The target was a phage tail tube assembly chaperone from Ligilactobacillus.

Target sequence: MSKFDAKALGIKKPIELNVTNKVVEEVTKANLSIAKSYDLTDKTDDEIMKEVLEANKAQENLLKNVIGLSEKQIERINEEVSSFDLEMWIKEFTTAVFTVRSYGMTPLEVNEMETKEESKSHHTGK

Starting minibinder sequence: SIPKLSKEETRQLASDALDIFNKMLITGKFDPEKIDELFDMLDIIEANDPSQKPMVNFIRFFLEKVQ

Predicted complex (target, then binder):
Amino acid sequence: MSKFDAKALGIKKPIELNVTNKVVEEVTKANLSIAKSYDLTDKTDDEIMKEVLEANKAQENLLKNVIGLSEKQIERINEEVSSFDLEMWIKEFTTAVFTVRSYGMTPLEVNEMETKEESKSHHTGK
Amino acid sequence: SIPKLSKEETRQLASDALDIFNKMLITGKFDPEKIDELFDMLDIIEANDPSQKPMVNFIRFFLEKVQ
């Protein structure tokens, strides 16, 4: 029930989701750092480069401290997984973290329960 | 009037939609104008990439409860 698919990172075993305040903090740091690095408004080239490196570091910290990947696994991901695919995985993981925090279930599990209720009931309120 | 997008364009739009939604989740701020924008994006994503339907359905479900 509290597992998240990591095949996009080349990891076959699903990640266990135990949502602690540390997990919430790390996903928040990673997402905010990524967003900051894409905002070019009123920034020098040097500031942009520094923010890209900070975003990369925040993503690596999430992989290390929350997912528990070794430095070797992180190096492989940095070499073999595109930045878009890594960022997308992190965004999907973030959604799962906040969904478990709110519902005790992953987005997939919420959808499965809602789909059952919709097929039993015409009125969905949507 | 739903635009047709390439696979790459649709993936980028899905990434952008998650950015908006996760920012709402992180900050707890659910601006009605951003909600409307996100609903429009979700319609486009689902029409162009049905494999994104689980993500689209969850975000719609959540946003409808916030209203």

All structures and binding effects here were computed, and confirming them would take experiments.

Against the target, R11A/F62Y made for a far worse predicted binder than the starting design. On the binder's first helix, Arg11 had rested against target Phe84 and formed a salt bridge with Asp85, while Phe62, on the third helix, had leaned on target Tyr103. The variant could not be placed reliably on the target. Alanine cannot form a salt bridge, which offered one explanation, but the two edits were not separated.

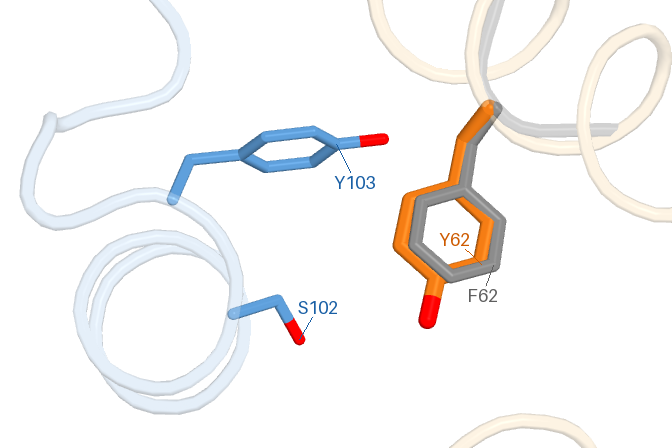
F62Y overlaid on the earlier pose near target Ser102 and Tyr103, with the old side chain gray, the new one orange and target residues blue. The close-ups each come from a single predicted structure, whose polar contacts are dashed; the text follows the consensus of the predictions, so the two can differ.

The S15I/F58D variant was predicted to leave the binder far less able to bind, and it had no dependable pose. Binder Ser15 had hydrogen-bonded to target Lys91, which isoleucine's side chain cannot do. Binder Phe58 had covered target Thr95, Thr99, Pro107 and Val110, an uncharged patch where burying an aspartate was probably costly.

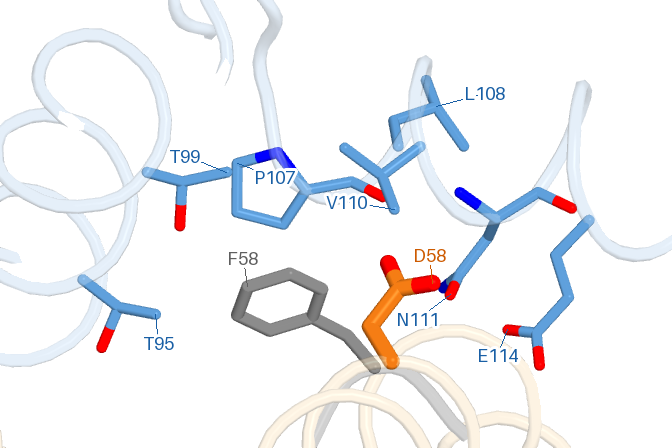
F58D overlaid on the earlier pose, among target residues including Thr95, Thr99, Pro107 and Val110.

What was modeled next was F62S/E64Y, and it appeared to impair binding. Binder Ser62 only grazed target Tyr103, where phenylalanine had packed, and position 64 made no lasting contact before or after. That pointed to lost nonpolar packing at position 62 as the likelier cause.

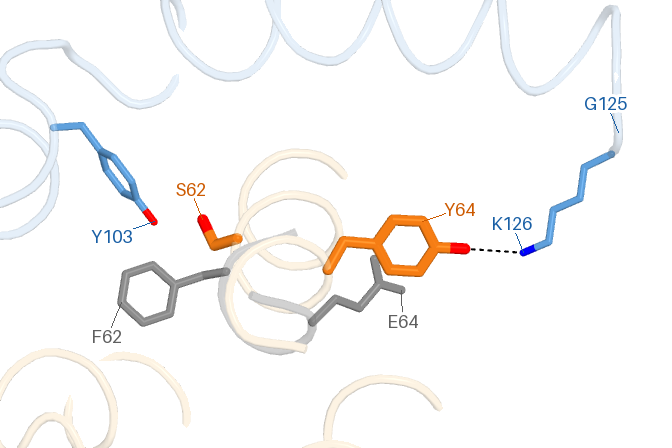
F62S/E64Y, shown with target Tyr103, Gly125 and Lys126.

With L18E/D19S in place, the binder was predicted to fall far short of the best design so far, still the starting one. In the first helix, Leu18 had nestled against target Met88 and Lys91, and binder Asp19 had paired with that lysine's charge. No trustworthy pose emerged, so the explanation remained an inference: a hydrophobic contact had become charged just as a salt bridge was removed.

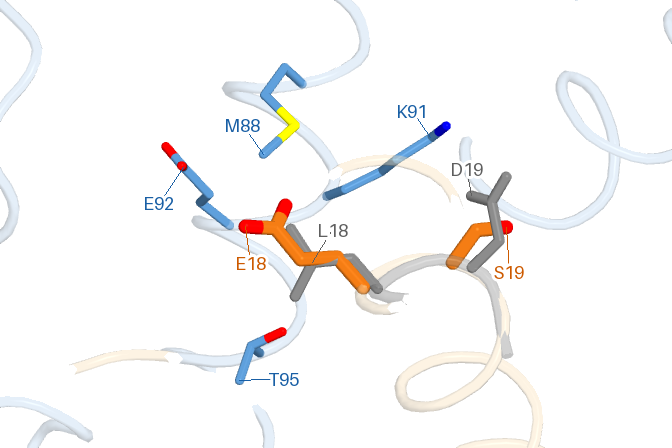
L18E/D19S overlaid on the earlier pose, with target Met88, Lys91, Glu92 and Thr95.

A single edit was made to the binder, P54E, and the computed outcome was essentially no change. Early in the third helix, the backbone of Pro54 had hydrogen-bonded to target Asn111, which the glutamate hardly reached. Binder Phe58 also lost its backbone bond to that asparagine, but binder Leu25 and Phe62 gained packing on target Thr99, perhaps in compensation. The edit was not kept.

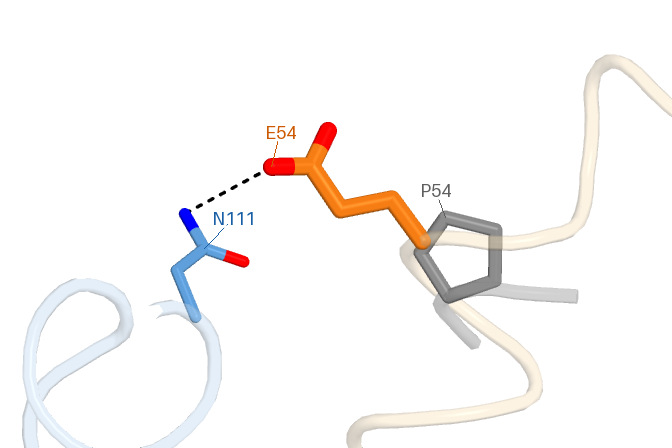
P54E, shown beside target Asn111.

Against the target, Q12R made for a better binder in the predictions. Gln12, on the binder's first helix, had only brushed target Phe84, whereas arginine lay against it. A long side chain ending in a flat, positive group suits an aromatic ring, which may have accounted for the gain. Q12R was carried forward.

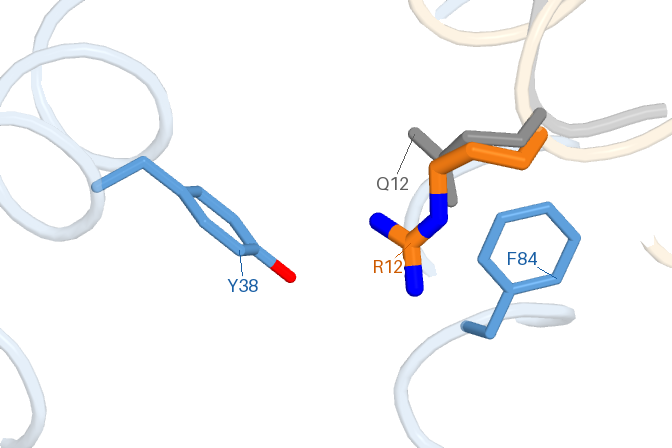
Q12R, shown with target Tyr38 and Phe84.

The Q52M/K65N variant was expected to leave the binder about as able to bind as before. The binder's loop residue Gln52 had skimmed target Met88, and its Lys65 had skimmed target Tyr103 and Glu114. Neither replacement held a steady contact, but there had apparently been little to lose. Both were set aside.

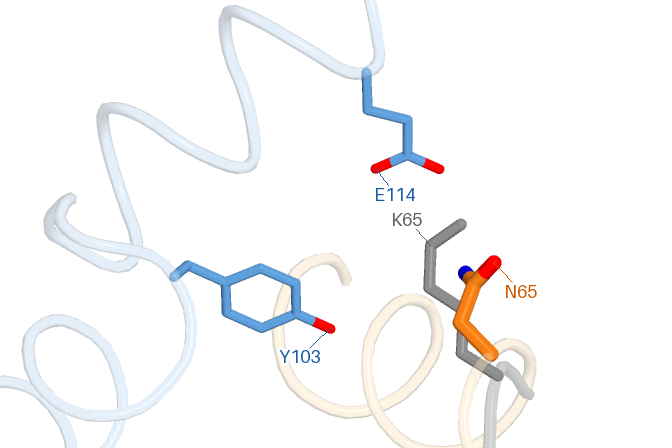
K65N, shown with target Tyr103 and Glu114.

When D19N/K65R was modeled, it appeared to weaken binding. Binder Asn19 still touched target Lys91, but a neutral hydrogen bond replaced the salt bridge. Binder Arg65 stayed at the margin, just reaching target Tyr103. The lost charge pairing seemed the more plausible cause, although neither edit was tried alone.

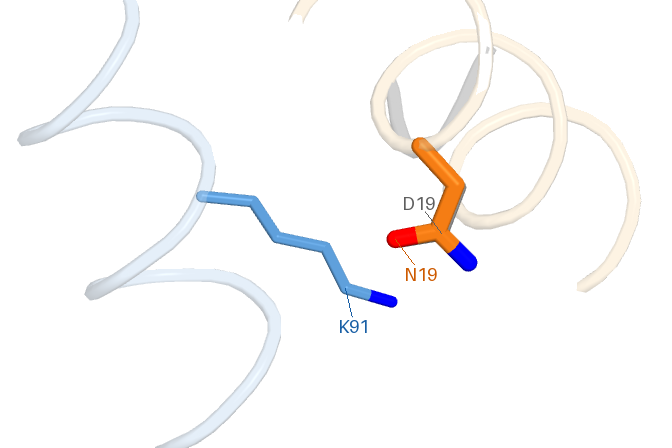
D19N, shown beside target Lys91.

With L25F/F58T in place, the binder was predicted to outperform the best design so far. Binder Phe25 lay against target Phe98, as leucine had. The smaller Thr58 gave up target Thr95 and Val110, kept Thr99 and Pro107, and hydrogen-bonded to the proline's backbone. The pose shifted, bringing binder Ile26 onto target Leu32, binder Phe61 onto target Met105, and binder Asn22 into a hydrogen bond with the backbone of target Thr95, while the backbone bonds to target Asn111 were lost. Removing a bulky ring may have let the helices settle differently. Both edits were kept and shared the credit.

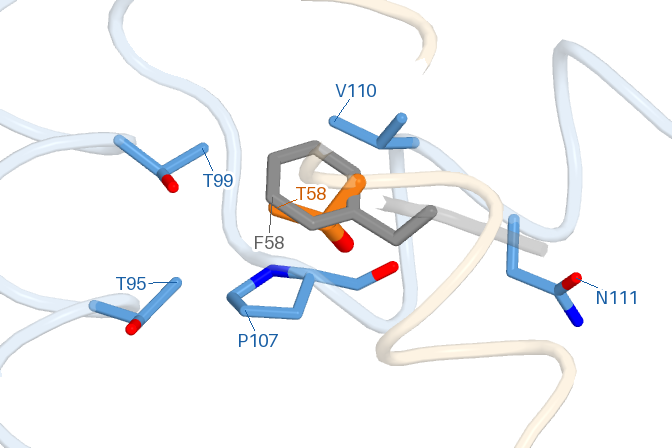
F58T, shown with target Thr95, Thr99, Pro107, Val110 and Asn111.

The binder then received R11H/I26K, and the computed outcome was a steep decline, with no reliable pose. Histidine is shorter than arginine and mostly neutral, making it a poor partner for target Asp85. Lysine put a charge where binder Ile26 had fitted against target Thr28, Leu32 and Phe98, a largely hydrophobic patch. Either edit could have hurt.

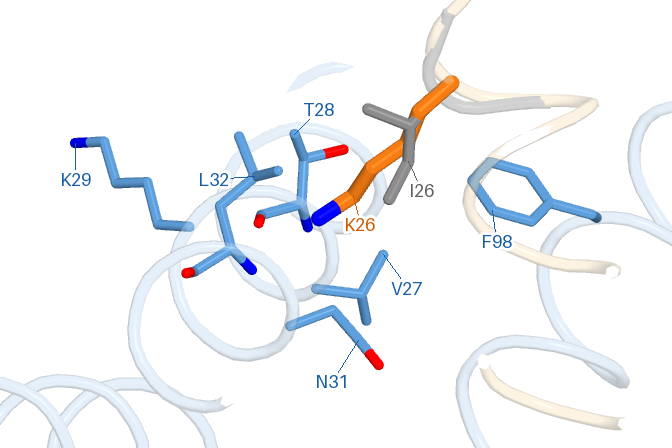
I26K overlaid on the earlier pose, among target residues including Thr28, Asn31, Leu32 and Phe98.

Against the target, R11H alone made for a far worse predicted binder. Binder His11 still packed against target Phe84, but the salt bridge to Asp85 disappeared, as did the bond from binder Asn22 to the backbone of target Thr95. Touching the ring was evidently not enough, and position 11 seemed to need its positive charge. Since this edit sufficed for a large loss, the cost of I26K remained unknown.

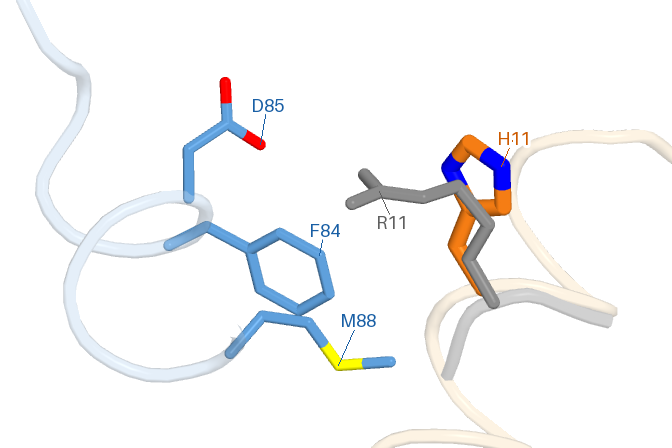
R11H, shown with target Phe84, Asp85 and Met88.

The D19E variant was predicted to leave the binder just about as able to bind. Binder Glu19 preserved both the packing and the salt bridge with target Lys91, suggesting that charge mattered more here than length. Aspartate was retained.

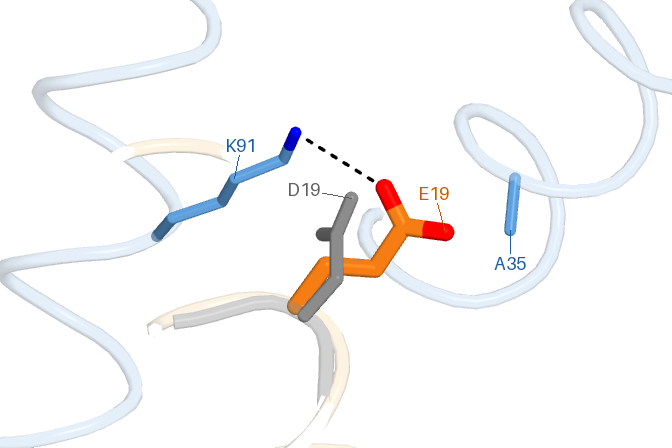
D19E, shown with target Ala35 and Lys91.

What was modeled in the next variant was P54E/F62V, and it appeared to enhance binding. Where binder Pro54 had simply rested on target Asn111, glutamate also reached target Pro107, hydrogen-bonded to the backbone of Leu108, and bonded to Asn111 through its own backbone. Binder Val62 let go of target Ser102 but stayed against Thr99 and Tyr103, adding a backbone hydrogen bond to the tyrosine. P54E had been neutral earlier, so the gain could have come from valine, from the shifted pose suiting glutamate, or from both. The pair was carried forward.

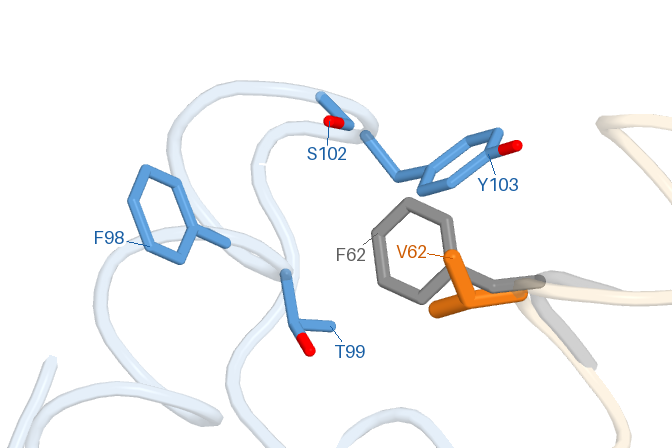
F62V, shown with target Phe98, Thr99, Ser102 and Tyr103.

With Q52F/E64R in place, the binder outperformed the best design so far in the predictions. In the binder's loop, Phe52 settled onto target Met88, which glutamine had scarcely touched. On its third helix, Arg64 formed a salt bridge with target Glu114, where the like-charged glutamate had made no stable contact. Binder Glu54 lost its bond to target Leu108, but both edits were adopted.

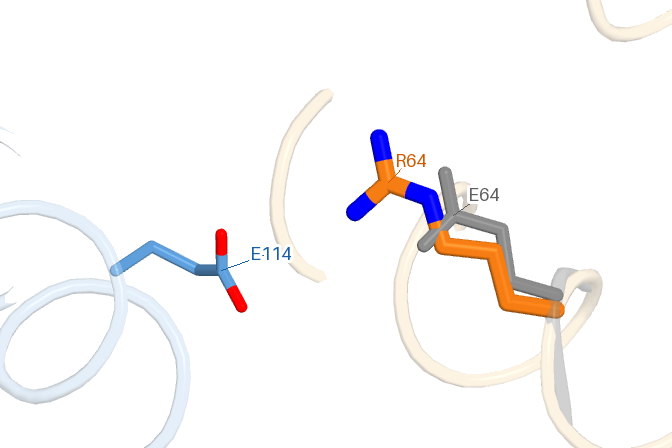
E64R, shown beside target Glu114.

One of those edits was then undone with F52Q, and the computed outcome was no appreciable change. Binder Gln52 again made only glancing contact with target Met88 and Glu92. The ring's packing therefore looked dispensable, which pointed to E64R as the main source of the preceding gain. The best design so far kept Phe52.

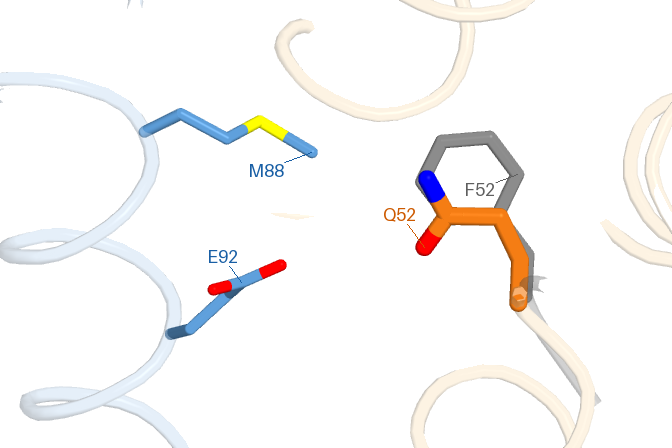
F52Q, shown with target Met88 and Glu92.

Against the target, N22E/V62R made for a much poorer predicted binder. Binder Asn22 had packed against target Thr94 and hydrogen-bonded to Thr95 and to the backbones of Lys91 and Thr95. Glutamate, which lacks the amide's hydrogen-bond donor, lost that network, and binder Leu18, Phe21 and Ile26 lost some packing too. Binder Arg62 gave up target Tyr103 for Phe98 and hydrogen-bonded to Thr99. The broken network was a likely cause, although the arginine may have contributed.

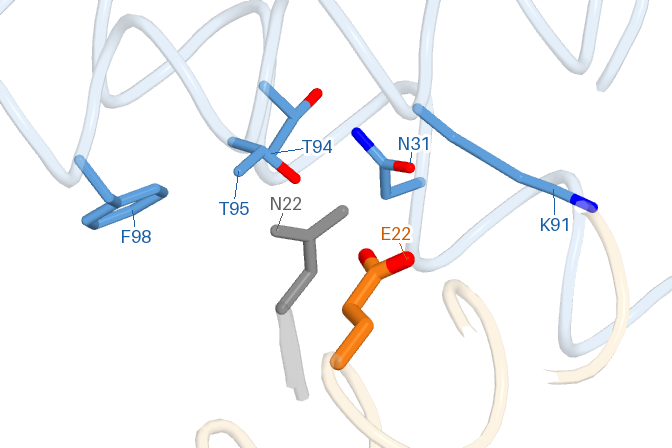
N22E, shown with target Asn31, Lys91, Thr94, Thr95 and Phe98.

The L18R/I26V variant was expected to leave the binder far less able to bind. Binder Arg18 gained a salt bridge with target Glu92 but abandoned leucine's packing on Met88 and Thr95, and binder Phe52 also came off that methionine. Binder Val26 kept all of isoleucine's partners. A new charge pair, it seemed, could not replace the hydrophobic fit at position 18.

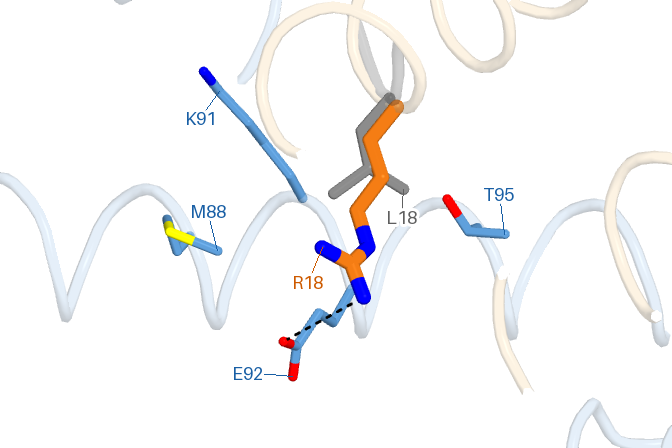
L18R, shown with target Met88, Lys91, Glu92 and Thr95.

When R11K/F25V was modeled, it appeared to leave binding largely unaffected. Binder Lys11 maintained the packing on target Phe84 and, unlike histidine, the salt bridge with Asp85, supporting the case for a positive charge. Binder Val25 still met target Phe98, so a ring seemed unnecessary there. Some contacts changed elsewhere with little net effect, and neither edit was kept.

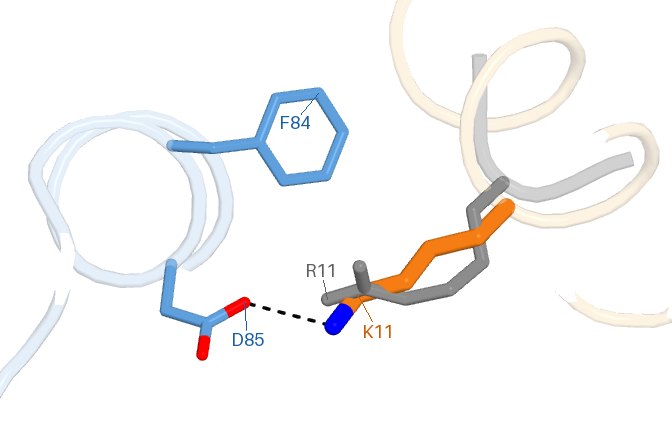
R11K, shown with target Phe84 and Asp85.

With E54P/T58F restoring two starting residues, the binder was predicted to underperform the best design so far. Binder Phe58 regained target Thr95 and Val110, and both restored residues bonded through their backbones to target Asn111. On the first helix, however, Asn22 lost its hold on target Thr94 and the Thr95 backbone, and binder Ile26 left target Thr28. The large ring may have gained local contacts at the other helix's expense, though proline's share was not isolated.

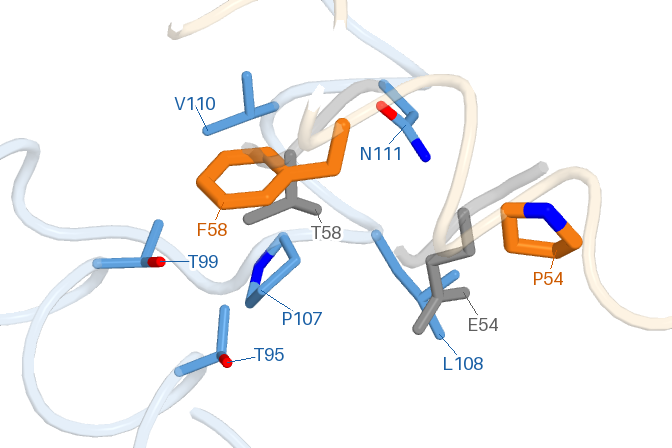
E54P/T58F, shown with target Thr95, Thr99, Pro107, Leu108, Val110 and Asn111.

The best design overall carried Q12R/L25F/Q52F/P54E/F58T/F62V/E64R. It was predicted to bind far better than the starting design, and its interface was modeled with confidence.

Final sequence: SIPKLSKEETRRLASDALDIFNKMFITGKFDPEKIDELFDMLDIIEANDPSFKEMVNTIRFVLRKVQ

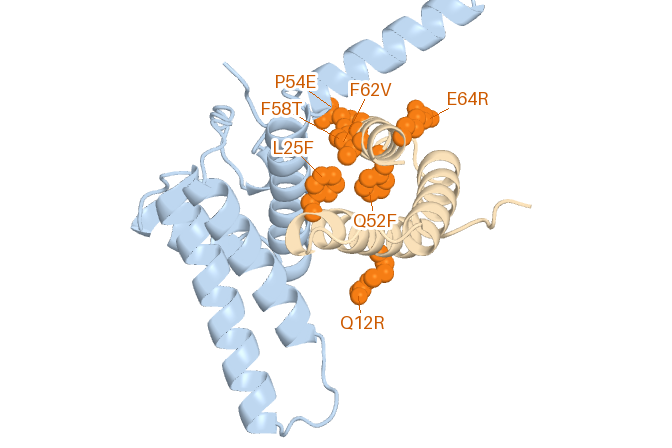
The whole final complex, with the target pale blue, the binder pale orange and side chains that differ from the start as orange spheres.

On the binder's first helix, the predictions favored arginine or lysine at position 11 for target Asp85, and aspartate or glutamate at 19 for target Lys91. They also favored leucine at 18 against target Met88, and asparagine at 22 for hydrogen bonds around target Thr95, although those two lessons came from paired edits. Nonpolar side chains at 25 and 26 covered target Phe98, with some apparent freedom in size at 25. Arginine at 12 helped, even though its packing on target Phe84 was no longer steady in the final complex.

On the third helix, the predictions favored threonine at 58 and glutamate at 54 together near target Pro107, a nonpolar residue such as valine at 62 against target Tyr103, and arginine at 64 opposite target Glu114. Binder Phe61, never edited, lay on target Tyr103, Met105, Val110 and Met113, while loop position 52 seemed to matter little. The changes to avoid, as far as these computed variants showed, were removing the charge at 11 or 19, introducing one at 18, 22 or 58, and shrinking 62 to a small polar residue.